User: A phenylalanine sits beside a tryptophan on a helix of a bacterial universal stress protein, the target here. How does a nanobody fit around it?

Target sequence: MKIDIQLVLAPIDFSDQANVVIEWATHMAEEHSSKILLLHVYHLPVEFQQLEGAYLPPDFWSNVKKEAEQQLATHSQQIRKHEVEVETLVREGYPATVIVEEAERQRADLIVIGTHGHTGLKHLLLGSIAERVVRTAPCPVLTVKGS

Starting nanobody: QVQLVESGGGLVQAGGSLRLSCAVSGRTSNVFLLGWFRQAPGKEREFVAGIFVRSGRTYVADSAKGRFTISRDNAKNSVYLQMDSLKPEDTALYYCAALDGEFDESRGVYGYKFYWGQGTQVTVSS

This is the structural model for those sequences.
């Protein structure tokens, strides 16, 4: 059997499920001496928006992005404790689309993804993002269930 | 959903100080930013200051920098706005706000939604 996993792509949100995704991705990377790419995908408006009559300053959404980057950096520190090489990536767009595009661009050998995201729709077997990734990914997908 | 109740407004002379409080209750699991907006008569509601729930990092609008400080007490589920060196142009109705980052499954993106308190009046006399 010649399955070679050099790069694990681990898309995460900042829900409780992120820890389970990180645990499984780290385990797979330890077993195969792989590098991990932690990915967070979000959608920010390109321009300033008034929400319900509220004015937002020009740098409001860039500050939201900075918070996401800081949270992702915190998670990468957990991975480095296991002596696994990790890089972080924050992208804007539709999560399922960006995950598949990044897996192709980076030539990921495995995607590790949670079955449910931030909403925690517990009555569904598989959340809409994970379902779309499984259908369209260029590589194997390991879906993990949180508790 | 998240519930927000402001208090601490009132009448103060220019140069004085006030501390606004916001009691935060209800469903908060998706809230990633808590903060304050204000609306002066005849003007649009504008951002004043915010605090990111997970990191504690603060973000203060230019008009309030150096004068206003936002803080949070997790044990009391409260957010505070300390307002120093108050000016008559700070007169406004001050709203506590929560920015909810709920993921919109139908669009595949985070759907940002603000929740608002009822407001507390701050009046600064010259």

Expert: That residue is target F60, which meets binder L33, F47, Y59, L99 and F114. The binder's CDR2 follows the same helix, its framework lies against a loop around target Y55, and CDR3 reaches toward target H43 and I129. Numbering is sequential along each chain, not an antibody scheme. Every structure and outcome here is a computed prediction, with no laboratory measurement behind it.

User: Taking the starting nanobody as the reference, what do V31->T and F103->I do?

Expert: Predicted binding is stronger, and this variant becomes the reference. In CDR3, I103 keeps the phenylalanine's hydrophobic contact with target I129, while CDR1 position 31 has no stable contact either way. Binder Y110 gains a backbone hydrogen bond with target H43, but neither mutation can be credited alone.

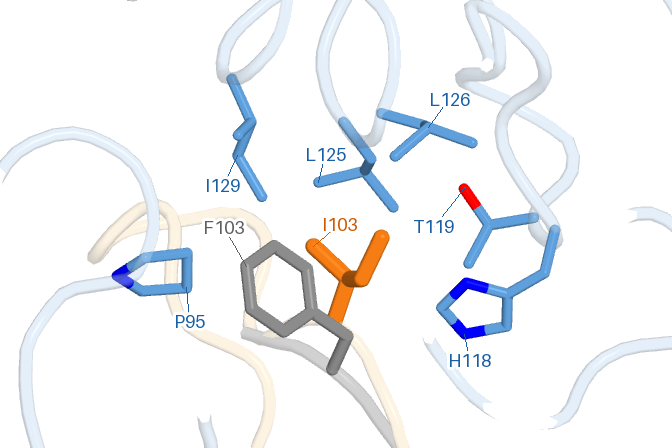
F103->I near target T119 and I129, with the old side chain gray, the new one orange and target residues blue. Throughout, dashed lines are the polar contacts of just the one model drawn; some don't hold up in repeat predictions, and the text doesn't count them.

User: What about R54->I with Y112->L?

Expert: The variant ranks worse, so the reference stays. In CDR2, isoleucine cannot make the arginine's hydrogen bond to the target F14 backbone. In CDR3, Y112 touches target Y42, L44, W61 and V64, whereas leucine reaches only W61, probably underfilling this hydrophobic patch.

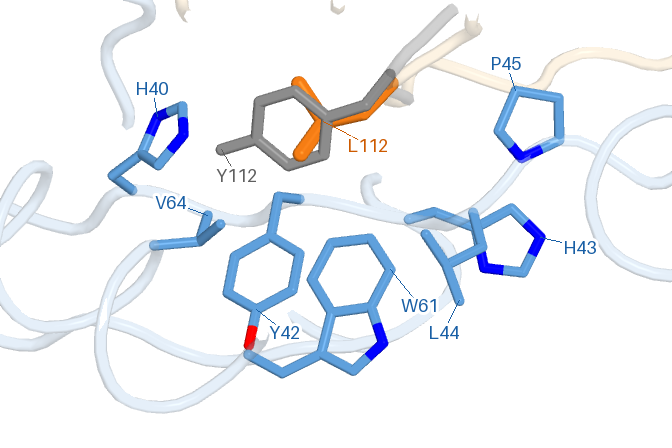
Y112->L among target Y42, L44, W61 and V64.

User: And F32->Y with L33->R, in CDR1?

Expert: This is expected to be a much weaker binder, with no reliable placement on the target. In the reference, F32 rests against target V64, E67 and A68, and L33 against target F60. Burying a charge beside that ring may be costly, though the added hydroxyl could also matter.

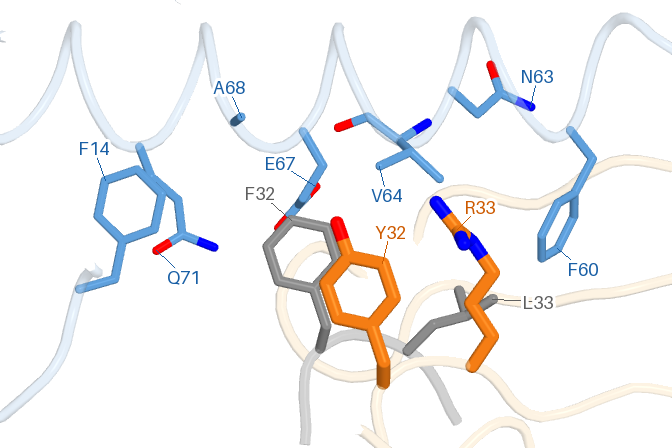
F32->Y and L33->R near target F60, V64, E67 and A68.

User: How does F52->L fare with V109->L?

Expert: It ranks far worse, and the complex cannot be modelled with confidence. Binder F52 in CDR2 normally covers target N63, V64 and E67, while V109 in CDR3 meets target H43, Y94 and P95. Both replacements remain hydrophobic, suggesting that shape matters in at least one spot.

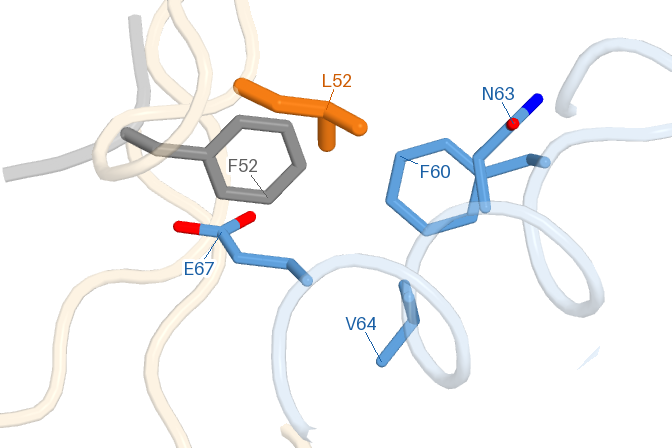
F52->L beside target N63, V64 and E67.

User: Suppose the mutations are L33->F, S55->A and E105->K.

Expert: The modelled interaction gets much weaker. Binder F33 still touches target F60, but alanine in CDR2 loses the serine's hydrogen bonds to target E67. In CDR3, position 105 reverses charge and trades target L121 for T119. The lost hydrogen bonds are a plausible cause, though not an isolated one.

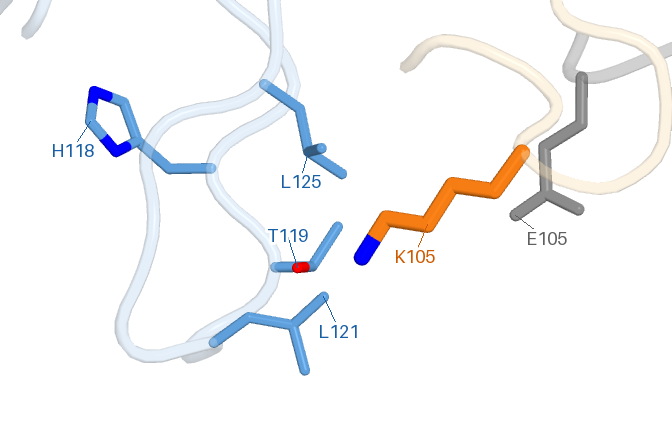
E105->K near target T119 and L121.

User: What happens with F32->W and Y110->P?

Expert: The pair is predicted to be harmless but no improvement, so the reference stands. Binder W32 keeps target E67 and A68 and exchanges V64 for F14. Proline, which lacks a backbone NH, gives up the hydrogen bond with target H43 and the contacts with D13, H40 and Y42, settling against H43 and P95. Gains and losses may cancel.

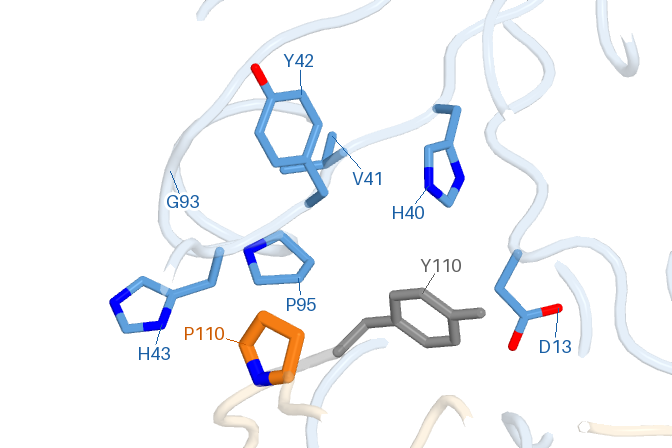
Y110->P near target H40, Y42, H43 and P95.

User: And S55->G with Y59->R, in CDR2?

Expert: Predicted binding is far weaker, and no dependable pose emerges. Glycine removes the hydroxyl that bonds to target E67. Arginine replaces a ring that lies against target P57, F60 and N63 and hydrogen bonds to target D59. It could in principle pair with that aspartate, but may fit the surface poorly.

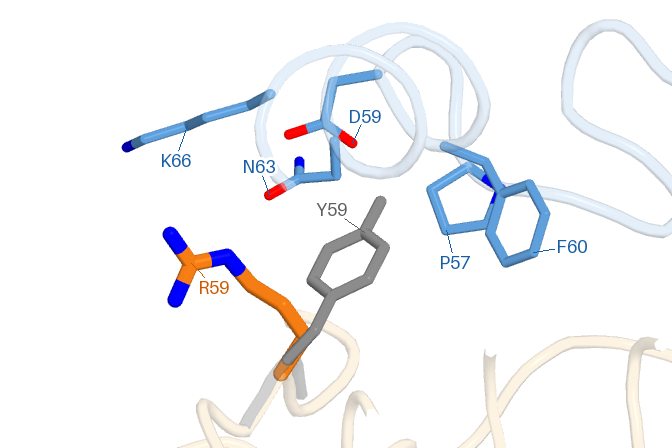
Y59->R near target P57, D59 and F60, with the variant overlaid on the reference pose.

User: What if V109->Y accompanies Y112->L?

Expert: The variant is expected to be a weaker binder. Binder Y109 keeps target Y94 but loses H43 and P95, and L112 again holds only target W61. That repeated loss suggests position 112 benefits from a ring.

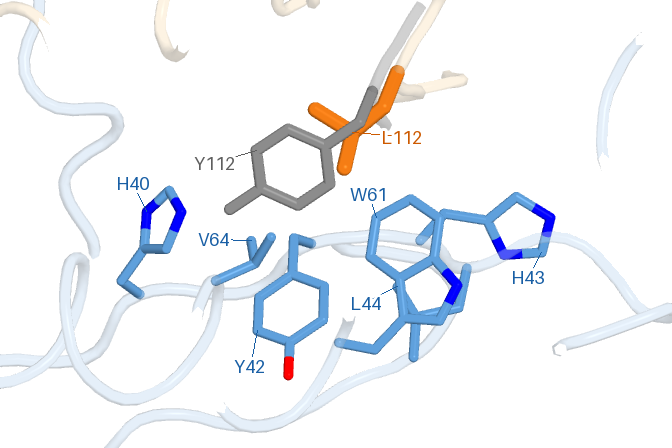
Y112->L beside target Y42, L44, W61 and V64.

User: How about F52->L with F114->P?

Expert: It ranks far worse, with no trustworthy pose. Besides losing the ring at 52, the binder loses the CDR3 ring that rests on target L56 and F60. Proline offers less hydrophobic surface and constrains the backbone. Both F52->L variants fare badly, although each carries another mutation.

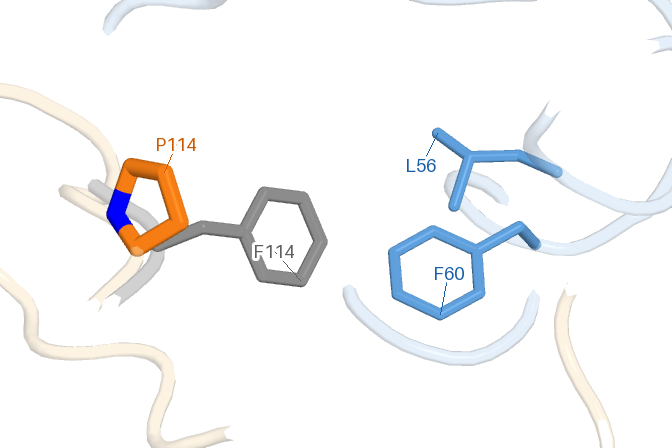
F114->P near target L56 and F60, with the variant overlaid on the reference pose.

User: What do E105->W, G108->L and Y112->G do to CDR3?

Expert: The modelled interaction gets weaker. The pose shifts, and none of the new residues holds a lasting contact. Position 105 leaves target L121, position 108 loses its faint touch on target P95 and I129, and glycine vacates the patch around target W61. The added bulk apparently cannot compensate.

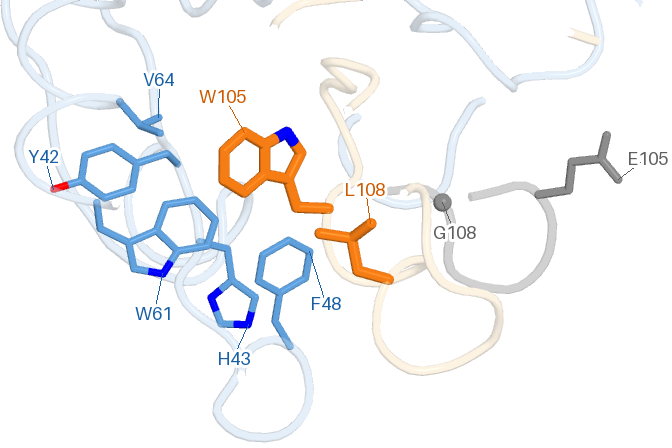
E105->W and G108->L with target Y42, H43, F48 and W61, the old binder overlaid on the new pose.

User: And R54->S, D100->T and R107->K?

Expert: Together they are predicted to be helpful, making this the new reference. Binder S54 gives up the bond to target F14, keeps Q71 and bonds to E67 through its backbone. In CDR3, position 100 has no stable contact before or after, and K107 loses the arginine's hydrogen bond to target H43, only grazing Y94. A small residue at 54 may let CDR2 settle against the helix, but its share is uncertain.

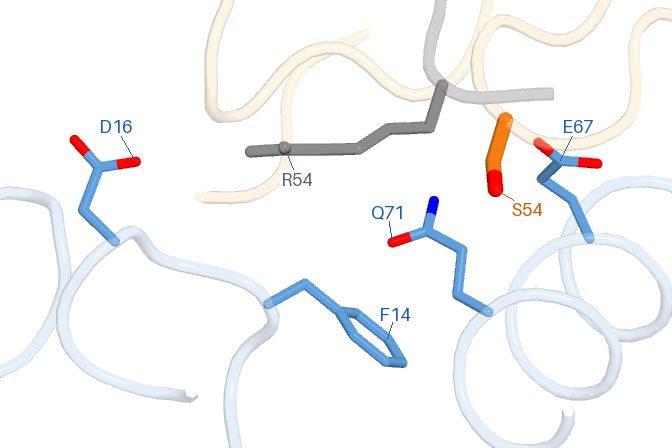
R54->S near target F14, E67 and Q71.

User: What about Y112->F with K113->Y?

Expert: Predicted binding is stronger, so the reference now includes both. Binder F112 retains target Y42, L44, W61 and V64, suggesting that the ring serves this patch without a hydroxyl. Binder Y113 brushes target E52, as the lysine does, and also L51. Binder R27 gains a hydrogen bond to target H118, yet these modest changes leave the gain largely unexplained.

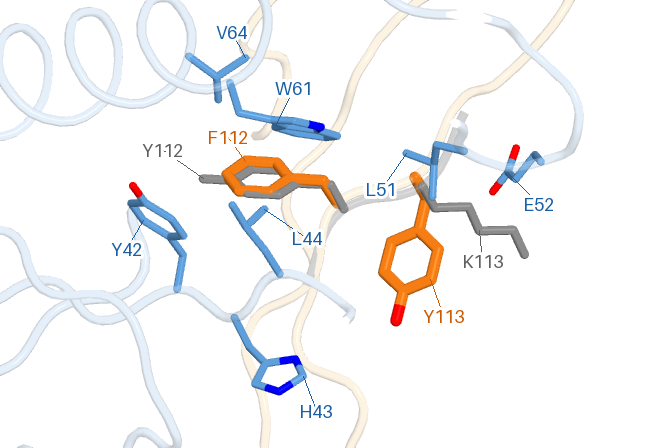
Y112->F and K113->Y near target Y42, L51, E52 and W61.

User: Then F112->Y with F114->N?

Expert: This is expected to be a much weaker binder. Binder Y112 loses target L44 but bonds to H40. Binder N114 touches target F48 and L51, losing L56, F60 and a backbone hydrogen bond to E52. Since earlier references tolerate Y112, the small polar residue at 114 is the likelier cause.

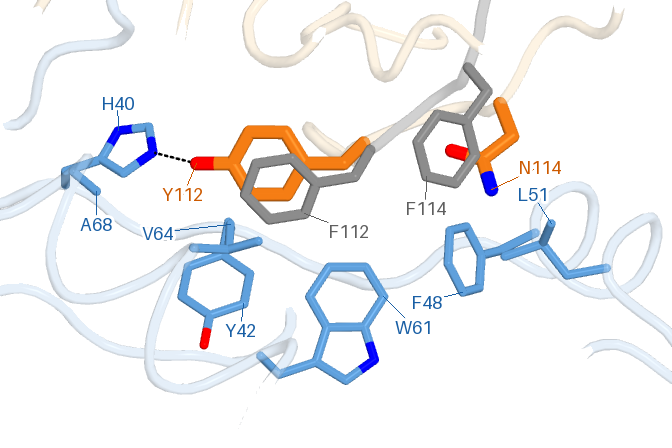
F112->Y and F114->N near target H40, F48, L51 and W61.

User: How do S54->N and K107->G fare?

Expert: The variant ranks far worse. Binder N54 keeps target Q71, but both it and binder V53 lose their backbone bonds to target E67, even as binder R57 forms a salt bridge there. Glycine drops a marginal contact with target Y94 and may loosen CDR3. The contacts do not clearly explain so large a drop.

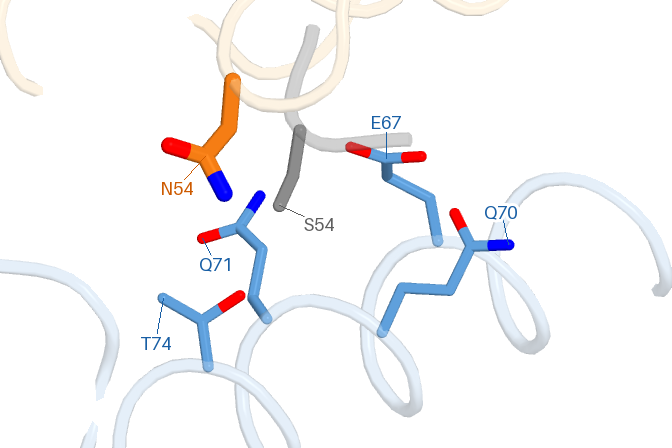
S54->N beside target E67, Q70 and Q71.

User: And F52->Y, E105->D and G111->D?

Expert: Predicted binding is about the same, and the reference stays. Binder Y52 covers target N63, V64 and E67 as phenylalanine does. Binder D105 loses target L121 but preserves the glutamate's hydrogen bonds to S128. In CDR3, D111 turns a faint contact with target H43 into a hydrogen bond, while binder V53 and R57 lose bonds to the helix, perhaps offsetting it.

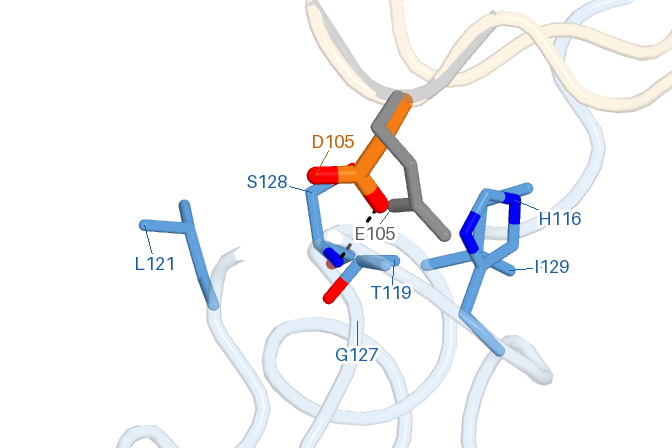
E105->D near target L121, G127 and S128.

User: Which design is best overall?

Expert: The one carrying V31->T, R54->S, D100->T, F103->I, R107->K, Y112->F and K113->Y. It ranks far better than the start, with a confidently predicted interface.

Final sequence: QVQLVESGGGLVQAGGSLRLSCAVSGRTSNTFLLGWFRQAPGKEREFVAGIFVSSGRTYVADSAKGRFTISRDNAKNSVYLQMDSLKPEDTALYYCAALTGEIDESKGVYGFYFYWGQGTQVTVSS

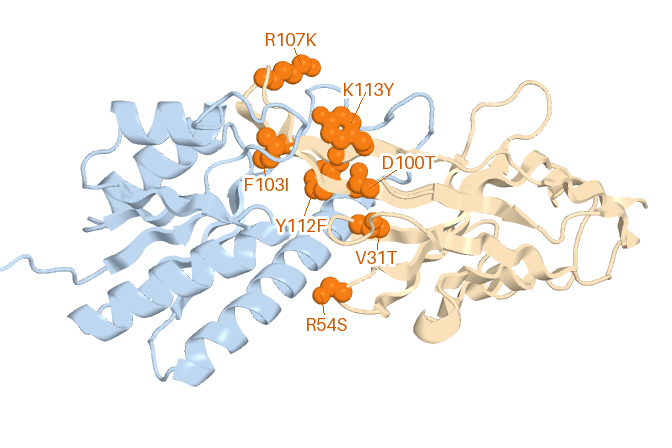
The final complex, with the target pale blue, the binder pale orange and side chains differing from the start as orange spheres.

User: So what does this target want from a binder?

Expert: The predictions favor hydrophobic cover for target F60, W61 and V64, with binder F112 and F114 in CDR3 and an aromatic ring at 52. Binder Y59, L99 and F47 complete that cover, and the framework backbone pairs with target Y55. Around the edges, they favor serines at binder 54 and 55 facing target E67, valine at 109 against target Y94 and P95, and an acidic residue at 105 bonding to target S128. Binder positions 32 and 110 appear more adaptable.

Because the mutations come in groups, these preferences are inferences. The predictions argue against replacing the rings at binder 52, 112 or 114 with non-aromatic residues, removing the hydroxyl at 55, or putting arginine at 33 or 59, beside target F60.